The target is a protein from Chloroflexota that contains a methylated-DNA-[protein]-cysteine S-methyltransferase DNA binding domain. Its site combines helices and loops. The helices supply a greasy patch of Leu88, Leu91 and Leu92, along with Ala60, Asp87 and Glu95. The loops supply Trp68 and a mostly acidic surface of Asp61, Glu64, Asp83 and Glu84, with one positive residue, Arg81.

Target sequence: MPRTRLHPEFVAAVYTVVRAVPPGRVTTYGRVAALIPPPPSVDVRGYEQVKARWVGYAMADCPEDVPWQRVVNAAGRISPRPDEGPDLQRLLLLEEGVVFDKADRIDLARFGWEPDPGWHAANPGFLAPADGTDGQAVRDGRSR

The binder is a nanobody, numbered sequentially along its chain rather than by an antibody scheme. All structures and outcomes here are computed, and none has been checked by experiment.

Starting nanobody: EVQLVESGGGLVQAGGSLRLSCVASGIITDLNRMAWYRQPPGNERDWVATIYGSIKVYADSVKGRFTVSRDNAKNTLYLQMNSLEPEDTATYYCWDRSRKIWGQGTLVTVSS

At the start, the binder's CDR1 loop lies by the target's Glu64, Trp68 and Glu84, and CDR2 covers the leucines. CDR3 reaches Ala60, Asp61, Glu64 and Asp83, while framework residues meet Asp83, Glu84 and Asp87. Each design makes one mutation in the current lead, the best design so far, and is compared with it.

We begin with asparagine in place of the binder's Asp30, in CDR1, which scores far above the starting design. The aspartate sits close to the target's Glu64, negative beside negative. Asparagine has nearly the same shape but no charge and only grazes Glu64, so relief of repulsion is the likely benefit. Elsewhere, the binder's Tyr52 gains a hydrogen bond to the target's Trp68, and CDR2 shifts its contacts with the leucines. This design becomes the current lead.

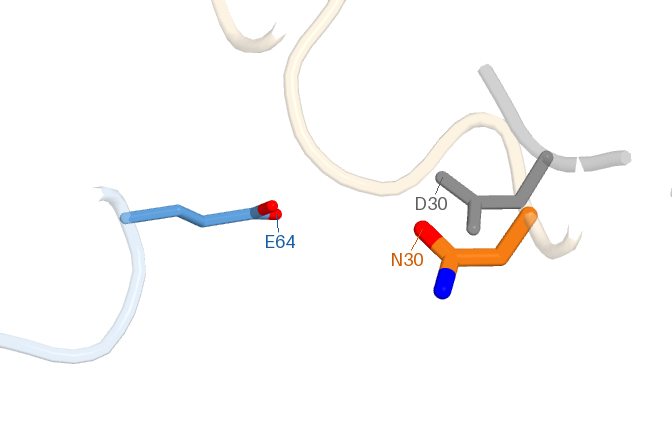
Asparagine in place of Asp30 near Glu64, with the old side chain gray, the new one orange and target residues blue. In every panel, a dashed line is a polar contact in that particular model; a bond that most other predictions lack is treated as absent in the text.

Histidine in place of the binder's Arg97, in CDR3, scores below the current lead. Arginine forms salt bridges with the target's Asp83 and Glu84 and packs against Glu84, although it also lies near the like-charged Arg81. Histidine, shorter and mostly neutral, just brushes Glu84. Losing the salt bridges appears to cost more than escaping Arg81 saves, so arginine stays.

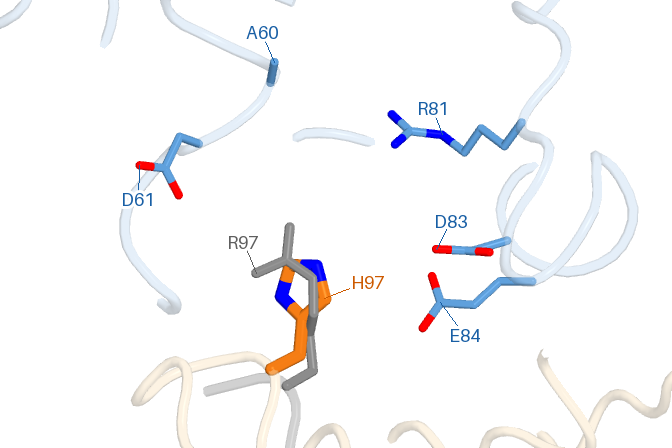
Histidine in place of Arg97, shown with the target's Ala60, Asp61, Arg81, Asp83 and Glu84.

With asparagine in place of the binder's Arg33, in CDR1, the design scores far below the current lead. Arginine does two jobs here, lying against the target's Trp68 and forming a salt bridge with Glu84. Asparagine has neither its reach nor its charge, which may be why the prediction yields no dependable binding arrangement.

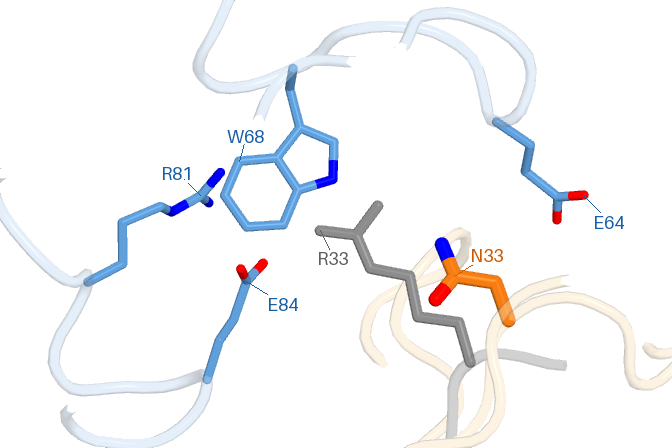
Asparagine in place of Arg33, with the target's Glu64, Trp68, Arg81 and Glu84.

Phenylalanine in place of the same Arg33 scores far below the current lead too. An aromatic ring could in principle pack on the target's Trp68, but it cannot pair with the charge of Glu84. The nanobody again cannot be placed with confidence, suggesting that bulk alone does not replace arginine.

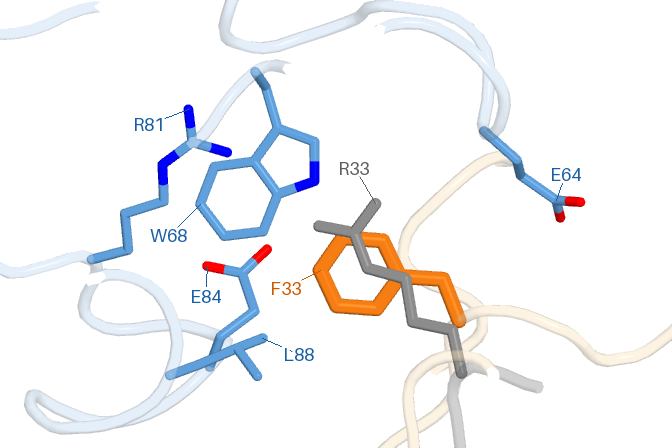
Phenylalanine in place of Arg33, among the target's Glu64, Trp68, Arg81, Glu84 and Leu88.

In CDR2, leucine in place of the binder's Ile55 gives a design that scores far below the current lead. Isoleucine rests on the target's Leu91 and Glu95, and leucine keeps both while adding Leu92. Across the interface, however, the binder's Arg33 loses its hold on Trp68 and Glu84 and hydrogen-bonds to the backbone of Glu64 instead. Leucine branches farther from the backbone than isoleucine, and that change of shape may nudge the whole nanobody out of register.

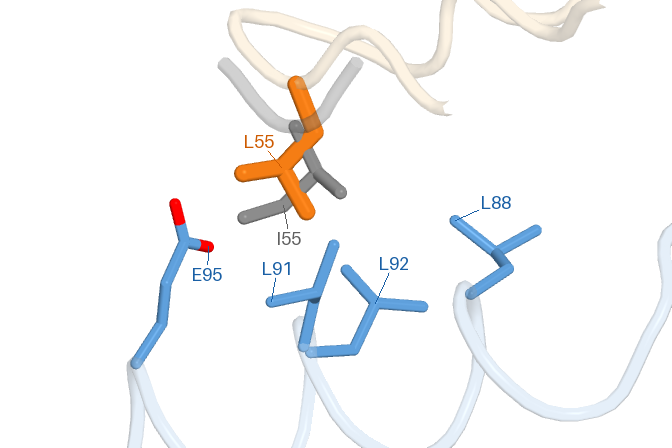
Leucine in place of Ile55, beside the target's Leu88, Leu91, Leu92 and Glu95.

Valine in place of Ile55 scores above the current lead. It touches the target's Leu91, Leu92 and Glu95, just as leucine does, but Arg33 keeps its partners and the binder's Val57 regains contact with Leu88. Valine retains isoleucine's branch next to the backbone and is one carbon smaller, which plausibly lets CDR2 settle more comfortably on the helix. The current lead now carries both Asn30 and Val55.

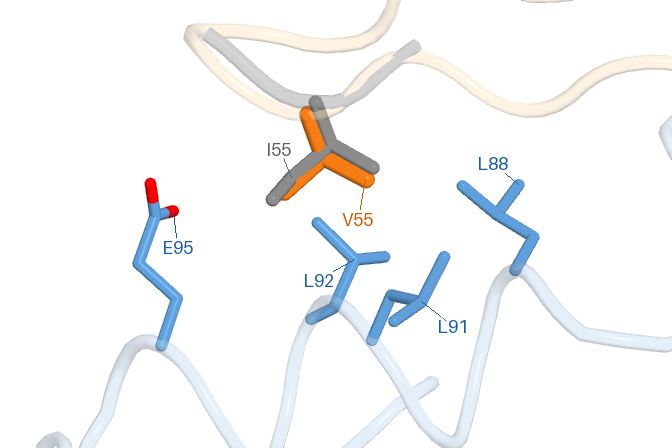
Valine in place of Ile55, facing the target's Leu88, Leu91, Leu92 and Glu95.

Putting histidine in place of the binder's Tyr52, also in CDR2, leaves the design scoring far below the current lead. Tyrosine hydrogen-bonds to the target's Trp68 and packs against Trp68, Leu88 and Leu92. Histidine makes all the same contacts, so they do not explain the drop. Its smaller, more polar ring may simply fill this greasy space less well.

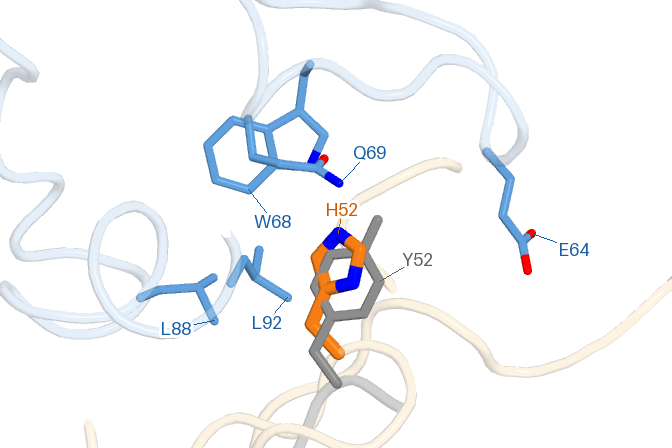
Histidine in place of Tyr52, with the target's Glu64, Trp68, Gln69, Leu88 and Leu92.

Back in CDR1, tryptophan in place of the binder's Asn32 scores far below the current lead. Both side chains make only glancing contact with the target's Glu64, so the contacts offer no clear cause. One possibility is that the large ring disturbs the loop beside Arg33 without finding a surface of its own to cover.

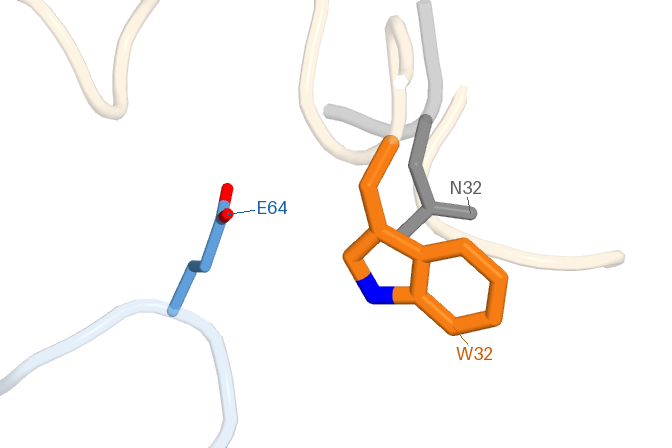
Tryptophan in place of Asn32, near the target's Glu64.

The design with phenylalanine in place of the binder's Tyr52 scores far below the current lead, and no reliable complex emerges. The mutation removes only the hydroxyl group, leaving the ring that packs on the target's Trp68, Leu88 and Leu92. This points to a role for tyrosine's hydrogen bond to Trp68, though the histidine design shows that such a bond is not sufficient.

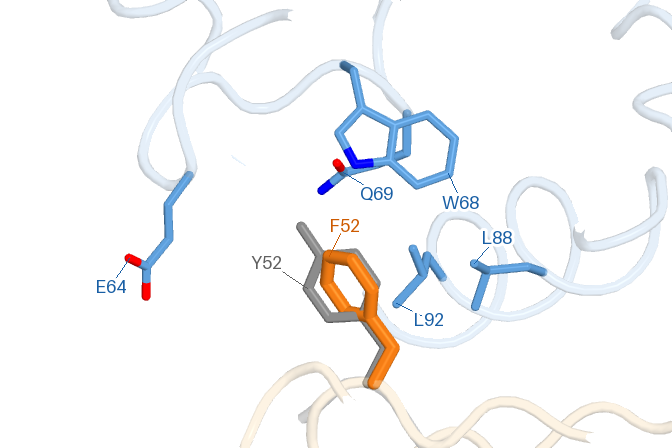
Phenylalanine in place of Tyr52, shown with the target's Glu64, Trp68, Gln69, Leu88 and Leu92.

Leucine in place of the binder's Arg33 scores far below the current lead, with the nanobody's position left uncertain. Leucine can mimic the greasy stem of an arginine, the kind of surface that suits the target's Trp68. It has no charged tip for Glu84, however, and that salt bridge looks hard to do without.

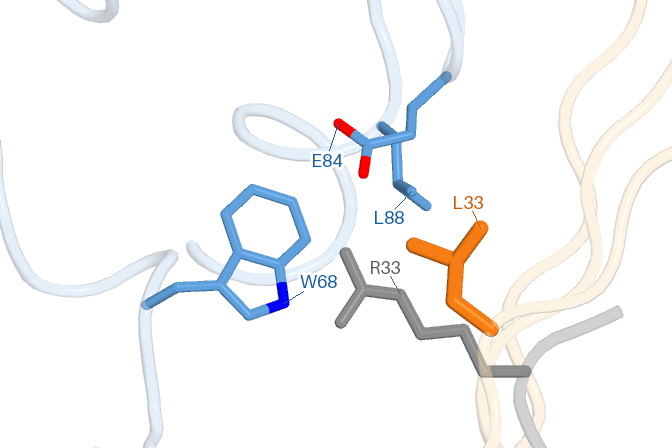
Leucine in place of Arg33, next to the target's Trp68, Glu84 and Leu88.

Threonine in place of the binder's Val57, in CDR2, scores above the current lead. Valine packs on the target's Leu88, whereas threonine packs on Leu91, and the binder's Trp95 picks up a contact with Asp83. Threonine keeps valine's branched shape but trades a methyl for a hydroxyl. That may suit the border between the leucines and their acidic neighbors, although threonine shows no hydrogen bond to the target. Thr57 joins Asn30 and Val55 in the current lead.

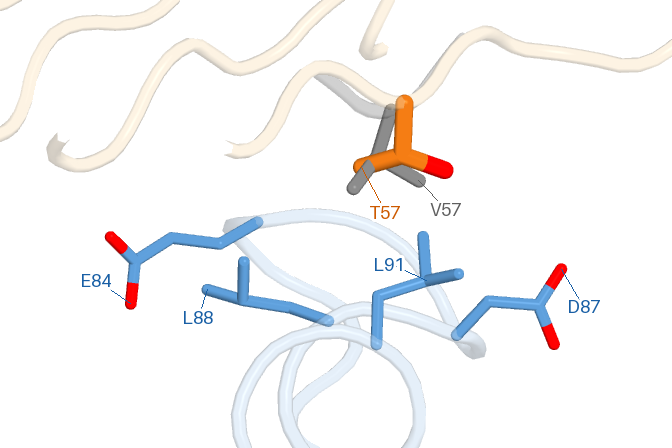
Threonine in place of Val57, with the target's Glu84, Asp87, Leu88 and Leu91.

At the base of CDR3, tyrosine in place of the binder's Trp95 scores below the current lead. Tryptophan leans on the target's Asp83, while tyrosine makes no lasting contact with the target. The binder's Thr50 also stops packing on Glu84. The broader double ring seems to help seat this acidic loop, and tryptophan is retained.

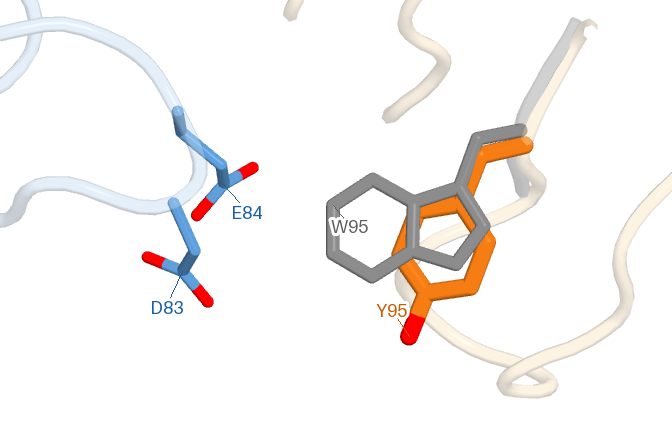
Tyrosine in place of Trp95, beside the target's Asp83 and Glu84.

With leucine in place of the binder's Tyr52, the design scores far below the current lead and has no convincing docked structure. Leucine is a reasonable chemical match for the target's Leu88 and Leu92. But it gives up both the flat ring and the hydrogen bond to Trp68, so greasiness alone appears inadequate here.

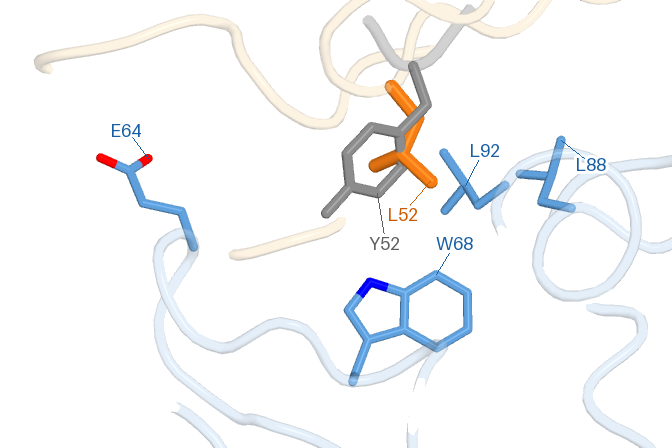
Leucine in place of Tyr52, among the target's Glu64, Trp68, Leu88 and Leu92.

Asparagine in place of the binder's Thr50, at the start of CDR2, scores far below the current lead. Threonine hydrogen-bonds to the backbone of the target's Glu84 and packs against Glu84 and Leu88. Asparagine can also form hydrogen bonds, but it is longer and lacks the methyl group. The prediction fails to settle on a complex, suggesting a snug spot that needs both compactness and some nonpolar surface.

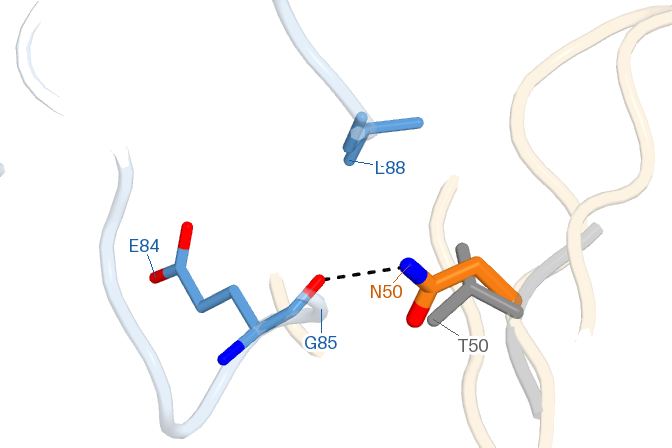
Asparagine in place of Thr50, with the target's Glu84, Gly85 and Leu88.

Tryptophan in place of the binder's Tyr52 scores far below the current lead. The larger ring still packs on the target's Trp68, Leu88 and Leu92, but the hydrogen bond to Trp68 disappears. In CDR1, Arg33 leaves Trp68 for Glu64, and Asn32 loses the hydrogen bond to Glu64 that it makes in the current lead. The extra bulk probably crowds these neighbors out of position.

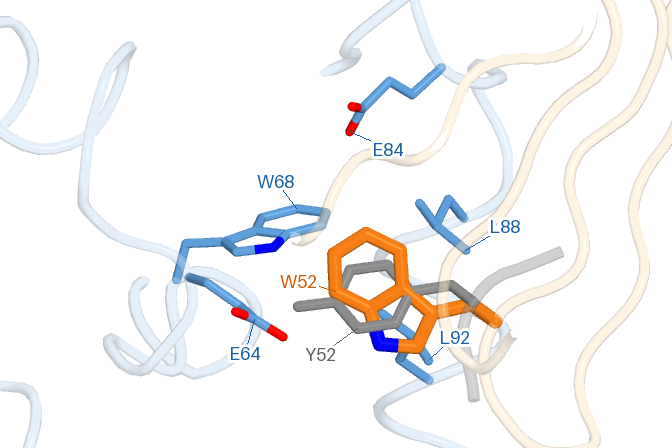
Tryptophan in place of Tyr52, shown with the target's Glu64, Trp68, Glu84, Leu88 and Leu92.

For phenylalanine in place of the binder's Arg97, the design scores far below the current lead. In that lead, arginine forms salt bridges with the target's Asp61, Asp83 and Glu84 and hydrogen-bonds to the backbone of Ala60. Phenylalanine keeps only the packing on Glu84, and the binder's Thr50, Tyr52 and Thr57 each lose a contact too. As with histidine, a ring seems a poor substitute for a long positive side chain among these acids.

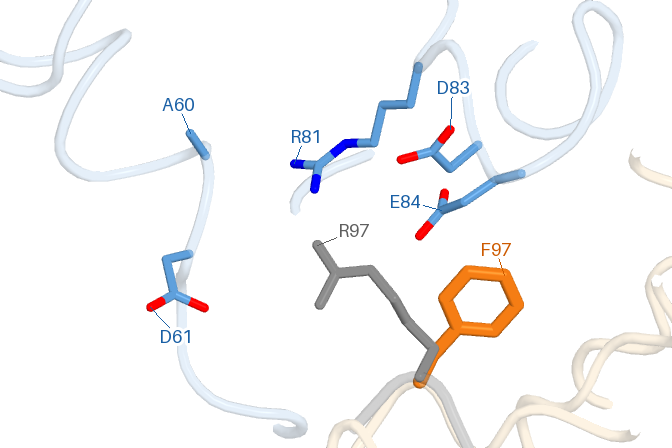
Phenylalanine in place of Arg97, surrounded by the target's Ala60, Asp61, Arg81, Asp83 and Glu84.

Glycine in place of the binder's Asn32 scores far below the current lead. The hydrogen bond to the target's Glu64 goes with the side chain, and glycine holds no steady contact. CDR2 shifts as well: Thr50 stops packing on Glu84 and Leu88, while Tyr52 gains a hydrogen bond to the backbone of Glu64 and Val55 meets Leu88. Since tryptophan also fares poorly here, a modest polar side chain may be what keeps CDR1 in shape.

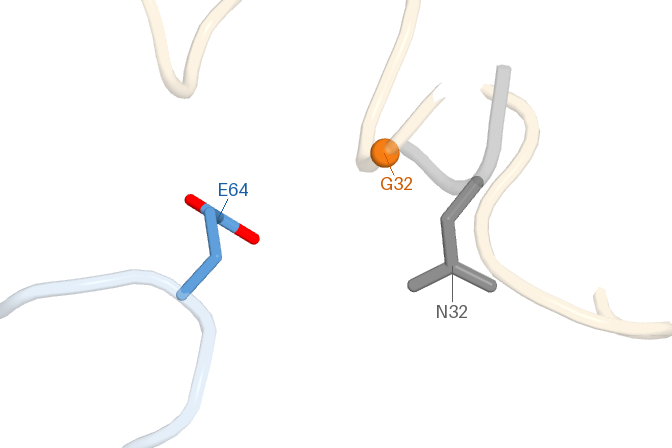
Glycine in place of Asn32, near the target's Glu64.

Glutamate in place of the binder's Arg33 scores far below the current lead, and gives no trustworthy complex. Reversing the charge could ease repulsion from the target's Arg81, but it would also set an acid against Glu84, arginine's salt-bridge partner. Together with the neutral replacements, this suggests that the position needs both positive charge and the length to lie along Trp68.

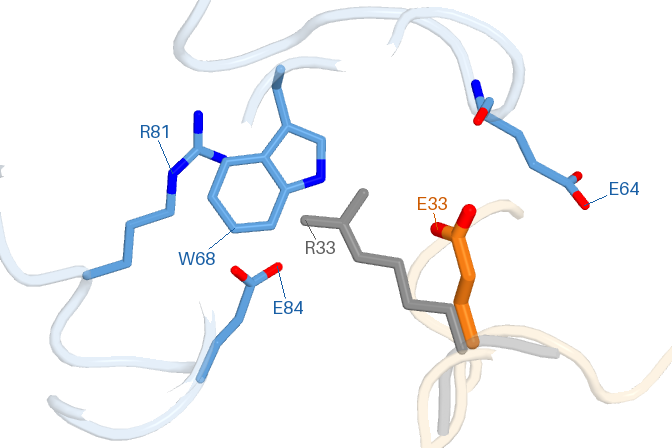
Glutamate in place of Arg33, with the target's Glu64, Trp68, Arg81 and Glu84.

The best design overall has asparagine in place of Asp30, valine in place of Ile55 and threonine in place of Val57. It scores far above the starting nanobody, and its interface is predicted with confidence.

Final nanobody: EVQLVESGGGLVQAGGSLRLSCVASGIITNLNRMAWYRQPPGNERDWVATIYGSVKTYADSVKGRFTVSRDNAKNTLYLQMNSLEPEDTATYYCWDRSRKIWGQGTLVTVSS

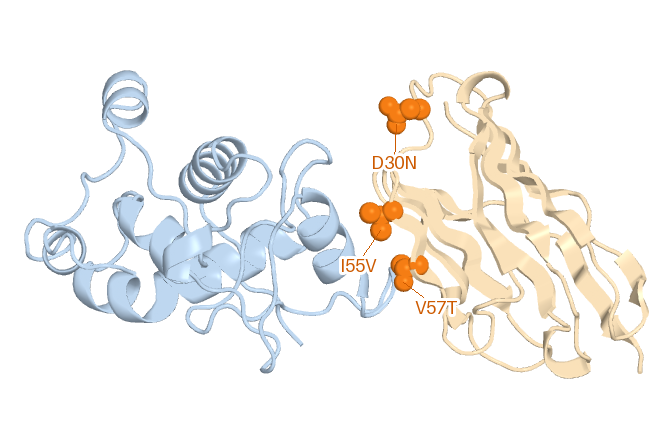
The whole final complex, with the target pale blue, the binder pale orange and the side chains that differ from the start as orange spheres.

Against this target, the predictions favor long positive side chains facing the acidic loops. The binder's Arg33 spans the target's Trp68 and Glu84, and its Arg97 engages Asp61, Asp83 and Glu84, both despite the nearby Arg81. Near the target's Glu64, neutral asparagines are preferred at binder positions 30 and 32. The binder's Ser98 and Lys100 add polar contacts with Glu64 and Asp61, and its framework Tyr37 and Trp47 support the loop from Asp83 to Pro86, though these four remain untested by mutation.

Around Trp68 and the leucine patch, the predictions favor a close fit: tyrosine at binder position 52 for both packing and hydrogen bonding, and small branched side chains in Thr50, Val55 and Thr57. Tryptophan at 95 is preferred against the target's Asp83. They argue against a negative charge beside Glu64 or Glu84, against replacing either arginine or Tyr52, against a bulky or absent side chain at 32, and against asparagine at 50 or leucine at 55, however conservative those mutations look.